# Side-chain replacements in a minibinder for a bacterial resolvase

Target, a bacterial resolvase protein or one domain of it: MVIEVTQNQVYEVIIYARVSNNNQKDDLQNQIKFLRDYANAKGYIVSEVITDIGSGLNYQRKGFNSILYSDKKQKILISYKDRFVRFGFDWFDKFLKSKGSEIEIVNNEDLSPQEEMIQDLISIIHIFSCRIHGLRKYKKQIKEDKDV

Starting binder, 75 residues in three helices: MDEERLRRILRAIKEEAKEMDRKFVPFLDEHPERFVDNQGVLAEMAEELIEKVADRFGLTAEELEEILEEYLAER

In silico complex, binder last:
């Protein structure tokens, strides 16, 4: 006999889905559909679907922060770890657990596109670095040609 | 680019990104107020990741960045 002591309404089940930019809106809808199907199979009643369009390195995302600052005890369904944050997942998981919430990751790790991670890395370097990759390489080649 | 060499580069980036993730957790533990203001730290870590992978494959950081930009453009 398994008695689930937790009342289904002690916490709210929410879906969180994220893509990095507007041209990935089909992927966003696919995430939501997948998570709704999962929730239905588990018998979860989904109270809300929260979405963000923005990099997993953007920790100021509106939907993301609404989850972190919520006073509600929530079960947050996500497809993969990196749908929530690109880095620091374990810190945020611990933070939410301390508030009585929990993240449920539906898929095994490392299934999201590597292209998105690489784009995130390149983008943040370019935002916070004076090094312009092509420009520095171009200037170096011009100097070497002149020495010939 | 040899597709096998590109595949090894991409795998190395994935491995180093896991290390970057591991380092970011204790940073947030020490500076919990920085979870919304961390872009400079993440940029420094990303530069270090690129430099480390580039060195492993005998590339400059600029050469690796160009390879990655071409990879992204071709997808």

The target site has one face around Tyr59, Phe87, Trp91 and Phe92, and another along the helical stretch from Gln114 to Phe128. All structures and outcomes here are computer predictions, not measurements. Each variant is built on the working design, the best so far, and compared with it. Replaced residues belong to the binder.

## Lysine in place of Asp21, isoleucine in place of Phe24, asparagine in place of Glu63

Asp21 touches target Phe87 and hydrogen-bonds to target Gly88's backbone, Phe24 meets target Tyr59 and Phe87, and Glu63 has no stable partner. What happens to predicted binding?

Result: The calculation strongly disfavors this variant and finds no reliable pose. Reversing the charge at 21 or losing the ring at 24 may be responsible.

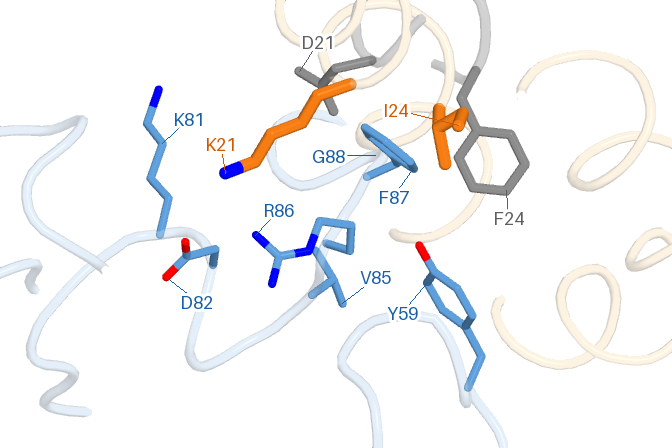
Lys21 and Ile24 overlaid on the earlier pose near target Tyr59, Phe87 and Gly88, with old side chains gray, new ones orange and target residues blue. Here and below, any dashes link polar atoms that lie close in one sampled model; the discussion ignores those that don't recur across predictions.

## Asparagine in place of Val25, threonine in place of Val36, arginine in place of Gln39, tryptophan in place of Tyr71

Val25 touches target Gly88, and Val36's backbone bonds to target Gln60. Gln39 bonds to target Leu57's backbone and meets target Ile124 and Phe128, while Tyr71 covers target Glu115 and Ile118. How does the variant compare?

Result: It is expected to enhance affinity and becomes the working design. Asn25 adds a hydrogen bond to target Trp91's backbone and Thr36 reaches target Tyr59, either of which may outweigh Arg39's faint contacts. Trp71 keeps tyrosine's partners.

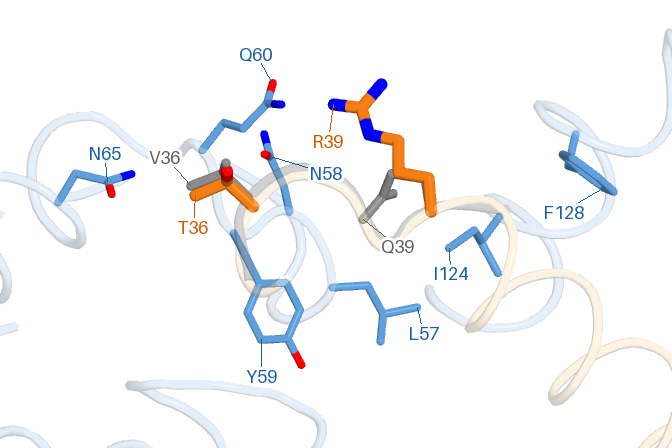
Arg39 and Thr36 near target Asn58, Tyr59 and Gln60.

## Tryptophan in place of Asp21, tyrosine in place of Arg39, isoleucine in place of Ala46, tyrosine in place of Leu72

Asp21 bonds to target Gly88, and Arg39 grazes target Asn58, Gln60 and Ile124. Ala46 faces target Ile125, and Leu72 meets target Glu115, Ile118 and Gln119. What does added bulk do?

Result: It is expected to hurt greatly, and no dependable complex emerges. Crowding or the loss of aspartate's hydrogen bond could explain this.

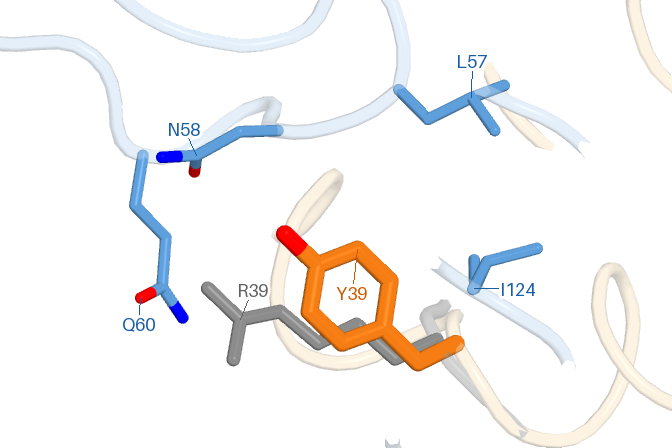
Tyr39 overlaid on the earlier pose near target Asn58, Gln60 and Ile124.

## Arginine in place of Leu10, glutamate in place of Ala43, methionine in place of Ile50, arginine in place of Glu69

Leu10's backbone bonds to target Gln114, Ala43 faces target Ile124 and Phe128, and Ile50 touches target Ile125. Glu69 meets target Ile122 and bonds to target His126. How do the new charges fare?

Result: Affinity is expected to fall sharply. Glu43 forms a salt bridge with target Arg131 and Met50 adds target Phe128, but Ala43's packing and the bonds from 10 and 69 vanish. The new ion pair apparently cannot compensate.

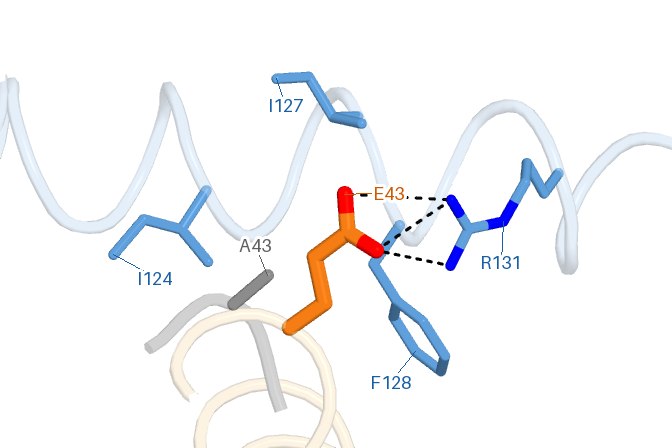
Glu43 near target Ile124, Phe128 and Arg131.

## Arginine in place of Asn38, serine in place of Glu51, methionine in place of Leu68, isoleucine in place of Leu72

Asn38 touches target Tyr59, and Glu51 brushes target Arg136. Both leucines meet target Ile118, with Leu68 also reaching target Ile122. What is the effect?

Result: The variant is heavily disfavored by the calculation, with its placement uncertain. The leucines' shape may matter as well as their hydrophobicity.

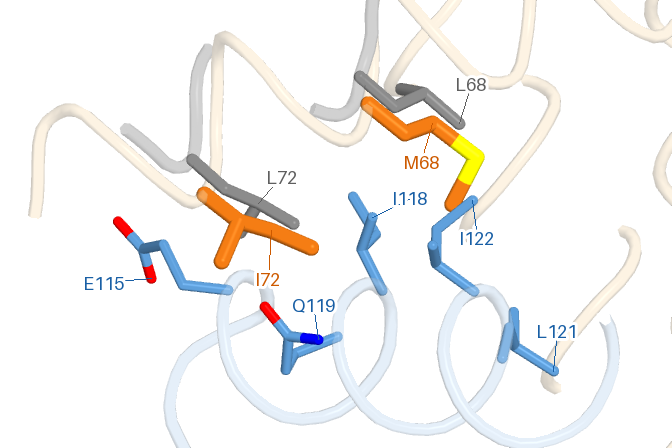
Ile72 and Met68 overlaid on the earlier pose near target Ile118 and Ile122.

## Methionine in place of Ala46, aspartate in place of Leu49, methionine in place of Leu68

These residues lie against target Ile125, Leu121 and the Ile118–Ile122 pair, respectively. How does that surface respond?

Result: A large loss of affinity is expected, with no credible pose. Burying aspartate's charge against target Leu121 is a plausible cause.

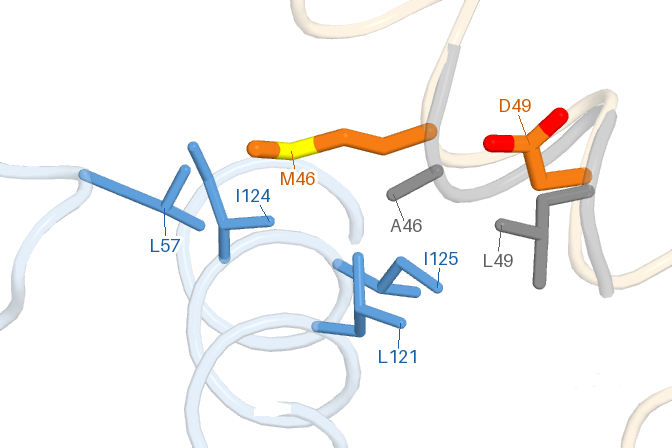
Met46 and Asp49 overlaid on the earlier pose near target Leu121 and Ile125.

## Tryptophan in place of Ala17, histidine in place of Asn25, phenylalanine in place of both Ala46 and Glu47

Ala17 touches target Phe87 and Met117, and Asn25 bonds to target Trp91. Ala46 and Glu47 meet target Ile125, and Glu47 pairs with target Arg136. What do the rings bring?

Result: They are expected to hurt badly. His25 keeps its bond, and Trp17 and Phe46 reach target Leu121, but binder Met20 and Leu49 lose that partner and the salt bridge goes. The rings may displace well-fitted neighbors.

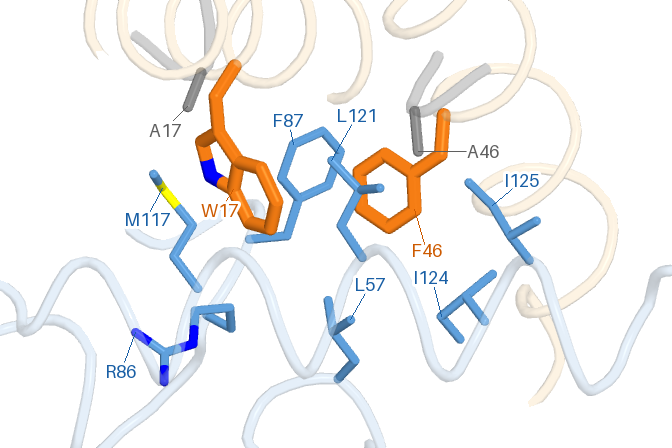
Trp17 and Phe46 near target Phe87, Met117 and Leu121.

## Valine in place of Leu68, lysine in place of Glu69, threonine in place of Arg75

Leu68 covers target Ile118 and Ile122, Glu69 bonds to target His126, and Arg75 forms a salt bridge with target Glu115. How does reworking this end fare?

Result: The calculation strongly disfavors it and cannot place the binder reliably. Shorter reach at 68 or charge reversal at 69 may loosen helix 3.

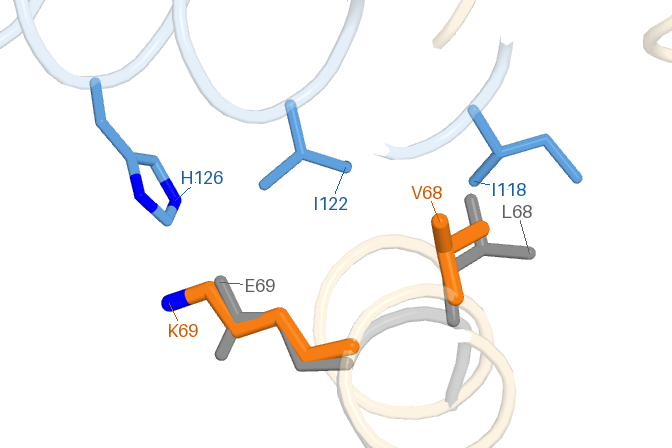
Val68 and Lys69 overlaid on the earlier pose near target Ile118, Ile122 and His126.

## Arginine in place of Asp21, isoleucine in place of Phe24, aspartate in place of Glu44

Asp21 and Phe24 sit against target Phe87 and Gly88, while Glu44 skims target Phe128. What is predicted?

Result: Affinity is expected to drop steeply, and the pose is unresolved. As in the first variant, a positive charge at 21 accompanies Ile24, so their effects cannot be separated.

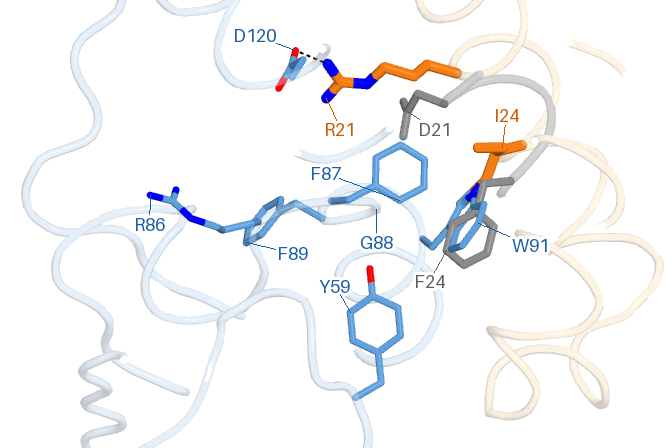
Arg21 and Ile24 near target Tyr59, Phe87 and Gly88.

## Tryptophan in place of Asn25, leucine in place of Gly40, tyrosine in place of Ala46, glutamine in place of Leu49

Asn25 bonds to target Trp91, and Gly40 grazes target Phe128. Ala46 and Leu49 meet target Ile125 and Leu121, respectively. Which way does the calculation go?

Result: The variant is strongly disfavored and has no trustworthy pose. Bulk at small positions, or a polar group against target Leu121, may spoil the fit.

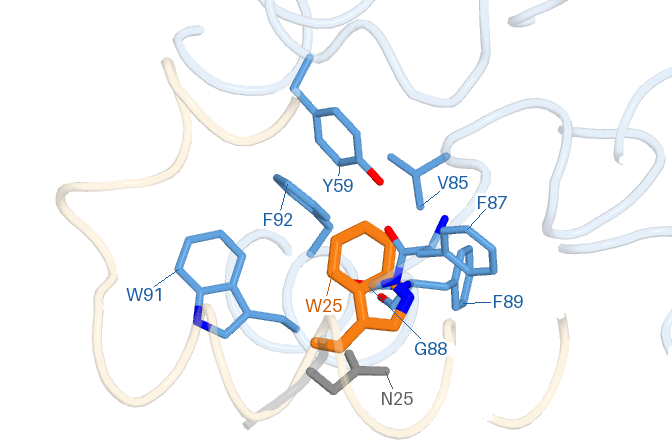
Trp25 overlaid on the earlier pose near target Gly88 and Trp91.

## Valine in place of Ile13, alanine in place of Pro26, methionine in place of Phe35

Ile13 touches target Met117, and Pro26 has no lasting contact. Phe35 nestles among target Leu68, Tyr69, Trp91 and Phe92. What follows?

Result: These replacements are expected to help, and the variant becomes the working design. Met35 keeps phenylalanine's partners and adds target Phe95, while Val13 gains target Ile118. Flexible methionine may fit the pocket better, though removing proline could also steady helix 1.

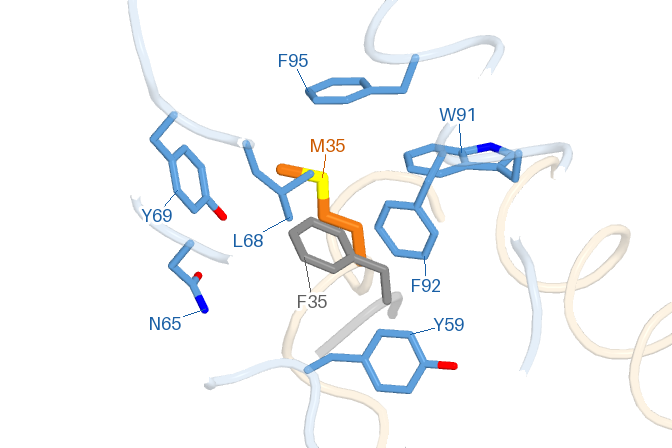
Met35 among target Leu68, Tyr69, Trp91, Phe92 and Phe95.

## Phenylalanine in place of Leu42, asparagine in place of Glu69, isoleucine in place of Trp71

Leu42 meets target Leu57 and Tyr59, Glu69 bonds to target His126, and Trp71 covers target Glu115 and Ile118. How does this exchange fare?

Result: It is expected to reduce affinity. Phe42 adds target Phe87, but Ile71 loses steady contact and the bonds to target His126 disappear, probably weakening helix 3's hold.

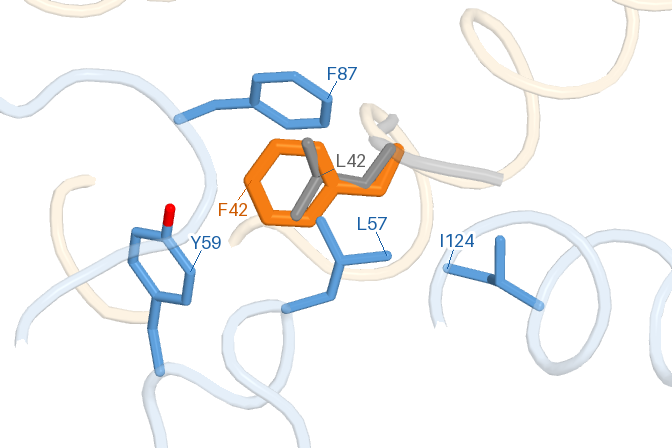
Phe42 near target Leu57, Tyr59 and Phe87.

## Valine in place of Leu28, histidine in place of Met35, alanine in place of Glu65, phenylalanine in place of Leu72

Leu28 and Met35 share target Trp91 and Phe92, Glu65 bonds to target His126, and Leu72 spans target Glu115, Ile118 and Gln119. What is the outcome?

Result: The calculation disfavors the variant. His35 bonds to target Tyr69 but loses target Leu68 and Phe95. Val28 loses target Phe92, Ala65 disengages, and Phe72 keeps only target Gln119. Thinner hydrophobic packing is the likely cost.

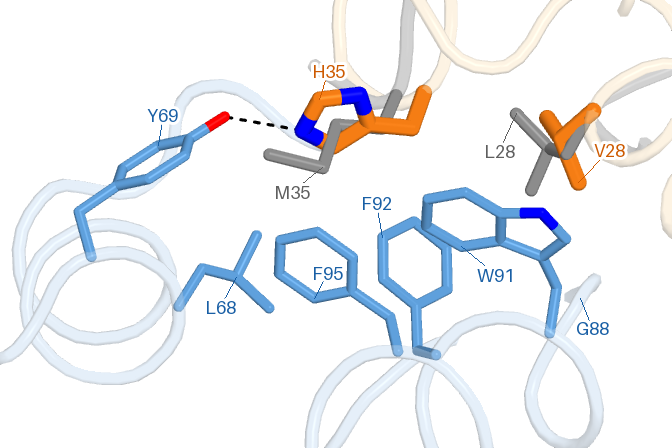
His35 and Val28 near target Tyr69, Trp91 and Phe92.

## Tryptophan in place of Leu28, glutamine in place of Ala43, valine in place of Glu62, glutamine in place of Glu69

Leu28 meets target Trp91 and Phe92, and Ala43 faces target Ile124 and Phe128. Glu62 brushes target Arg136, and Glu69 bonds to target His126. How do these compare?

Result: The replacements are expected to hurt. Trp28 gains target Tyr59 and Gly88 just as binder Phe24 loses them, suggesting competition for space. Gln43 also loses target Phe128, and Gln69 lacks the hydrogen bond.

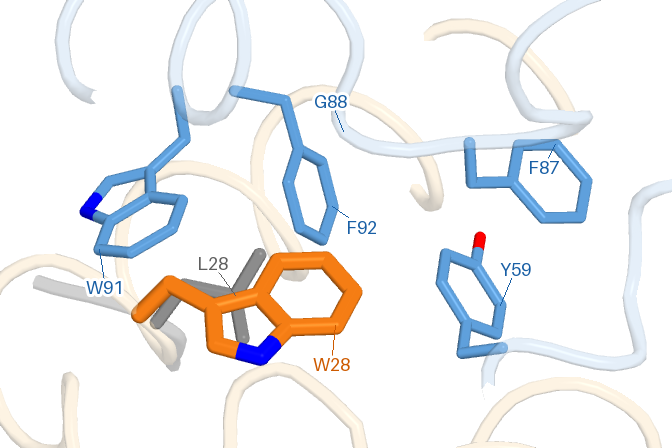
Trp28 near target Tyr59, Gly88, Trp91 and Phe92.

## Glutamine in place of Arg39, valine in place of Leu42, arginine in place of Glu47, glutamine in place of Glu65

Arg39 now bonds to target Asn58, and Leu42 meets target Leu57 and Tyr59. Glu47 pairs with target Arg136, and Glu65 bonds to target His126. What changes?

Result: Predicted affinity is about the same, and the working design stays. Gln39 bonds to target Leu57's backbone and Val42 adds target Ile124. Both glutamates' polar links go, suggesting that they are dispensable or offset here.

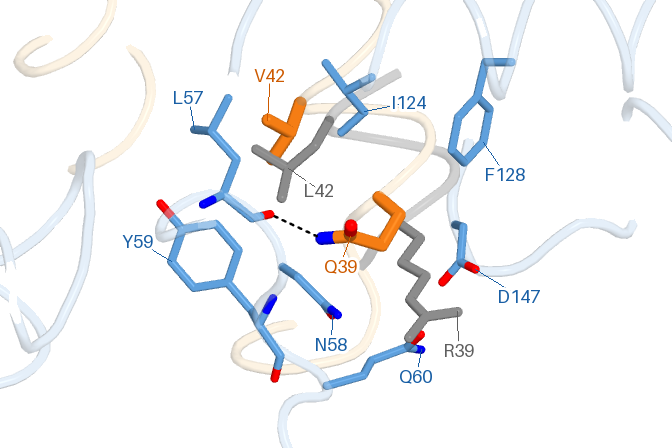
Gln39 and Val42 near target Leu57, Tyr59 and Ile124.

## Valine in place of both Asp21 and Met35, glutamine in place of Glu47, lysine in place of Arg75

Asp21 bonds to target Gly88, and Met35 fills the aromatic pocket. Glu47 and Arg75 pair with target Arg136 and Glu115, respectively. What is expected?

Result: Affinity is expected to fall greatly. Val21 cannot make the hydrogen bond, and Val35 retains only target Trp91 and Phe92. Both salt bridges also go, but the previous variant's tolerance at 47 points more toward the valines.

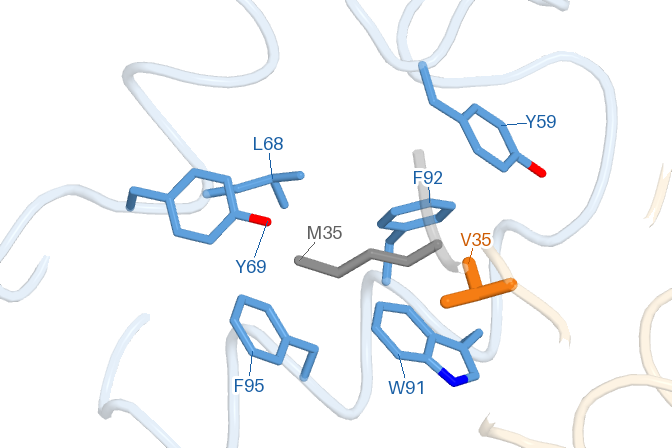
Val35 near target Tyr69, Trp91, Phe92 and Phe95.

## Tryptophan in place of Met20, isoleucine in place of Leu28, glutamine in place of Ala61

Met20 touches target Phe87 and Leu121, and Ala61 skims target Arg136. Leu28 meets target Trp91 and Phe92, its backbone bonding to the former. How does the variant rank?

Result: It is heavily disfavored by the calculation. Trp20 and Gln61 have no stable partners, and Ile28 loses target Phe92 and the bond. Helix 1 probably sits less snugly.

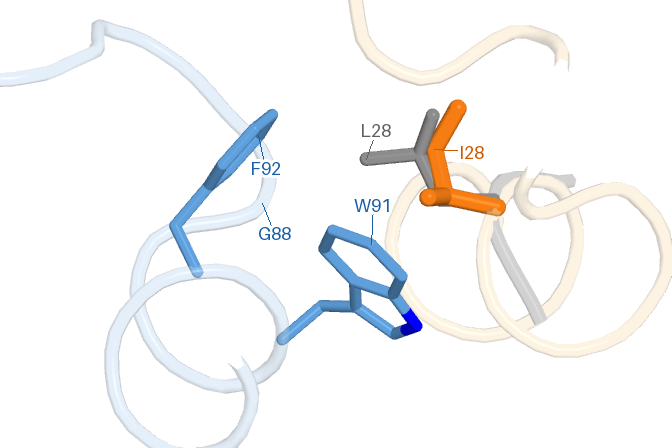
Ile28 near target Gly88, Trp91 and Phe92.

## Glutamate in place of Asp29, alanine in place of Glu47, glutamine in place of Arg75

Asp29 bonds to target Trp91, while Glu47 and Arg75 form salt bridges with target Arg136 and Glu115. How much do these links matter?

Result: The calculation is essentially indifferent, so the working design stands. All these links go, but Glu29 pairs with target Lys94 and binder Glu44 with target Arg131. Such ion pairs seem interchangeable.

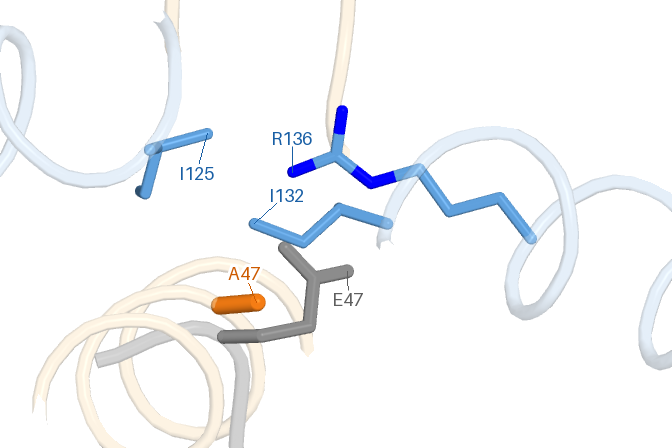
Ala47 near target Ile132 and Arg136.

## Methionine in place of Phe24, proline in place of both Met35 and Asn38, valine in place of Thr36

Phe24, Thr36 and Asn38 all touch target Tyr59. Thr36's backbone also bonds to target Gln60, and Met35 occupies the pocket. What does reshaping the loop do?

Result: It is expected to reduce affinity. Met24 and Pro38 keep their partners, but Pro35 and Val36 disengage. Since Val36 made the backbone bond in the starting design, the prolines may be distorting the loop.

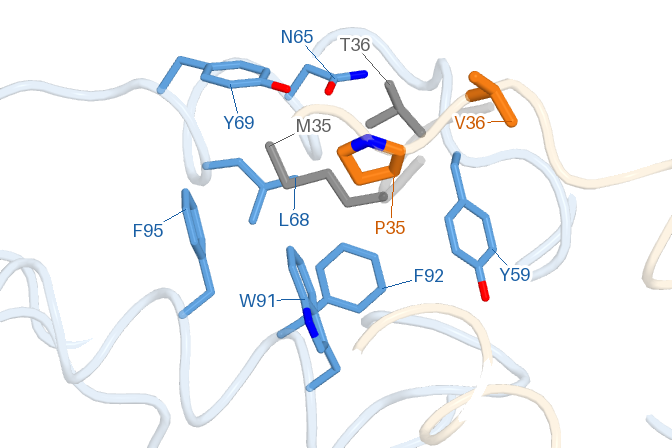
Pro35 and Val36 near target Tyr59, Tyr69 and Trp91.

## The final design and what the target wants

The best design overall carries Val13, Asn25, Ala26, Met35, Thr36, Arg39 and Trp71. The calculation favors it far above the start and models its interface with confidence.

Final sequence: MDEERLRRILRAVKEEAKEMDRKFNAFLDEHPERMTDNRGVLAEMAEELIEKVADRFGLTAEELEEILEEWLAER

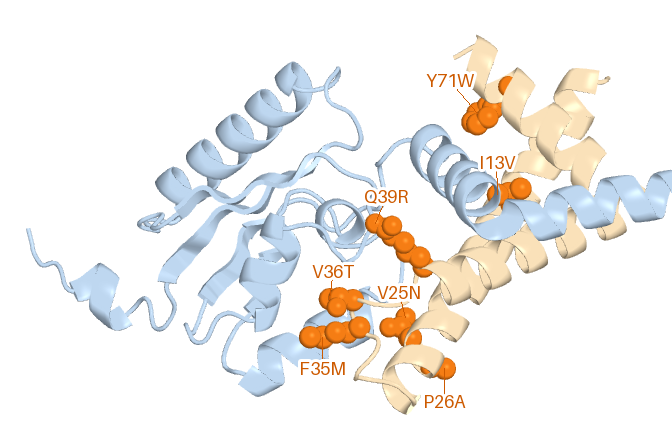
The final complex, with the target pale blue, the binder pale orange and side chains that differ from the start as orange spheres.

Replacements always came in groups, so single-position preferences are inferences. On the target's aromatic face, the predictions favor a long, flexible hydrophobic residue at binder position 35, leucine at 28, methionine at 20 and phenylalanine at 24. They also favor Asp21 and Asn25, which hydrogen-bond to the target backbone, and Thr36 beside target Tyr59.

Along target Met117 to Phe128, they favor alanines at binder positions 17, 43 and 46, leucines at 49, 68 and 72, a large ring at 71, and glutamate at 69 facing target His126. Binder positions 29, 39, 47 and 75 appear more tolerant.

The predictions argue against bulk at the alanine sites, polar groups at 49, positive charges at 21 or 69, and prolines at 35 and 38. New contacts seem to bring little when they displace packing that already fits.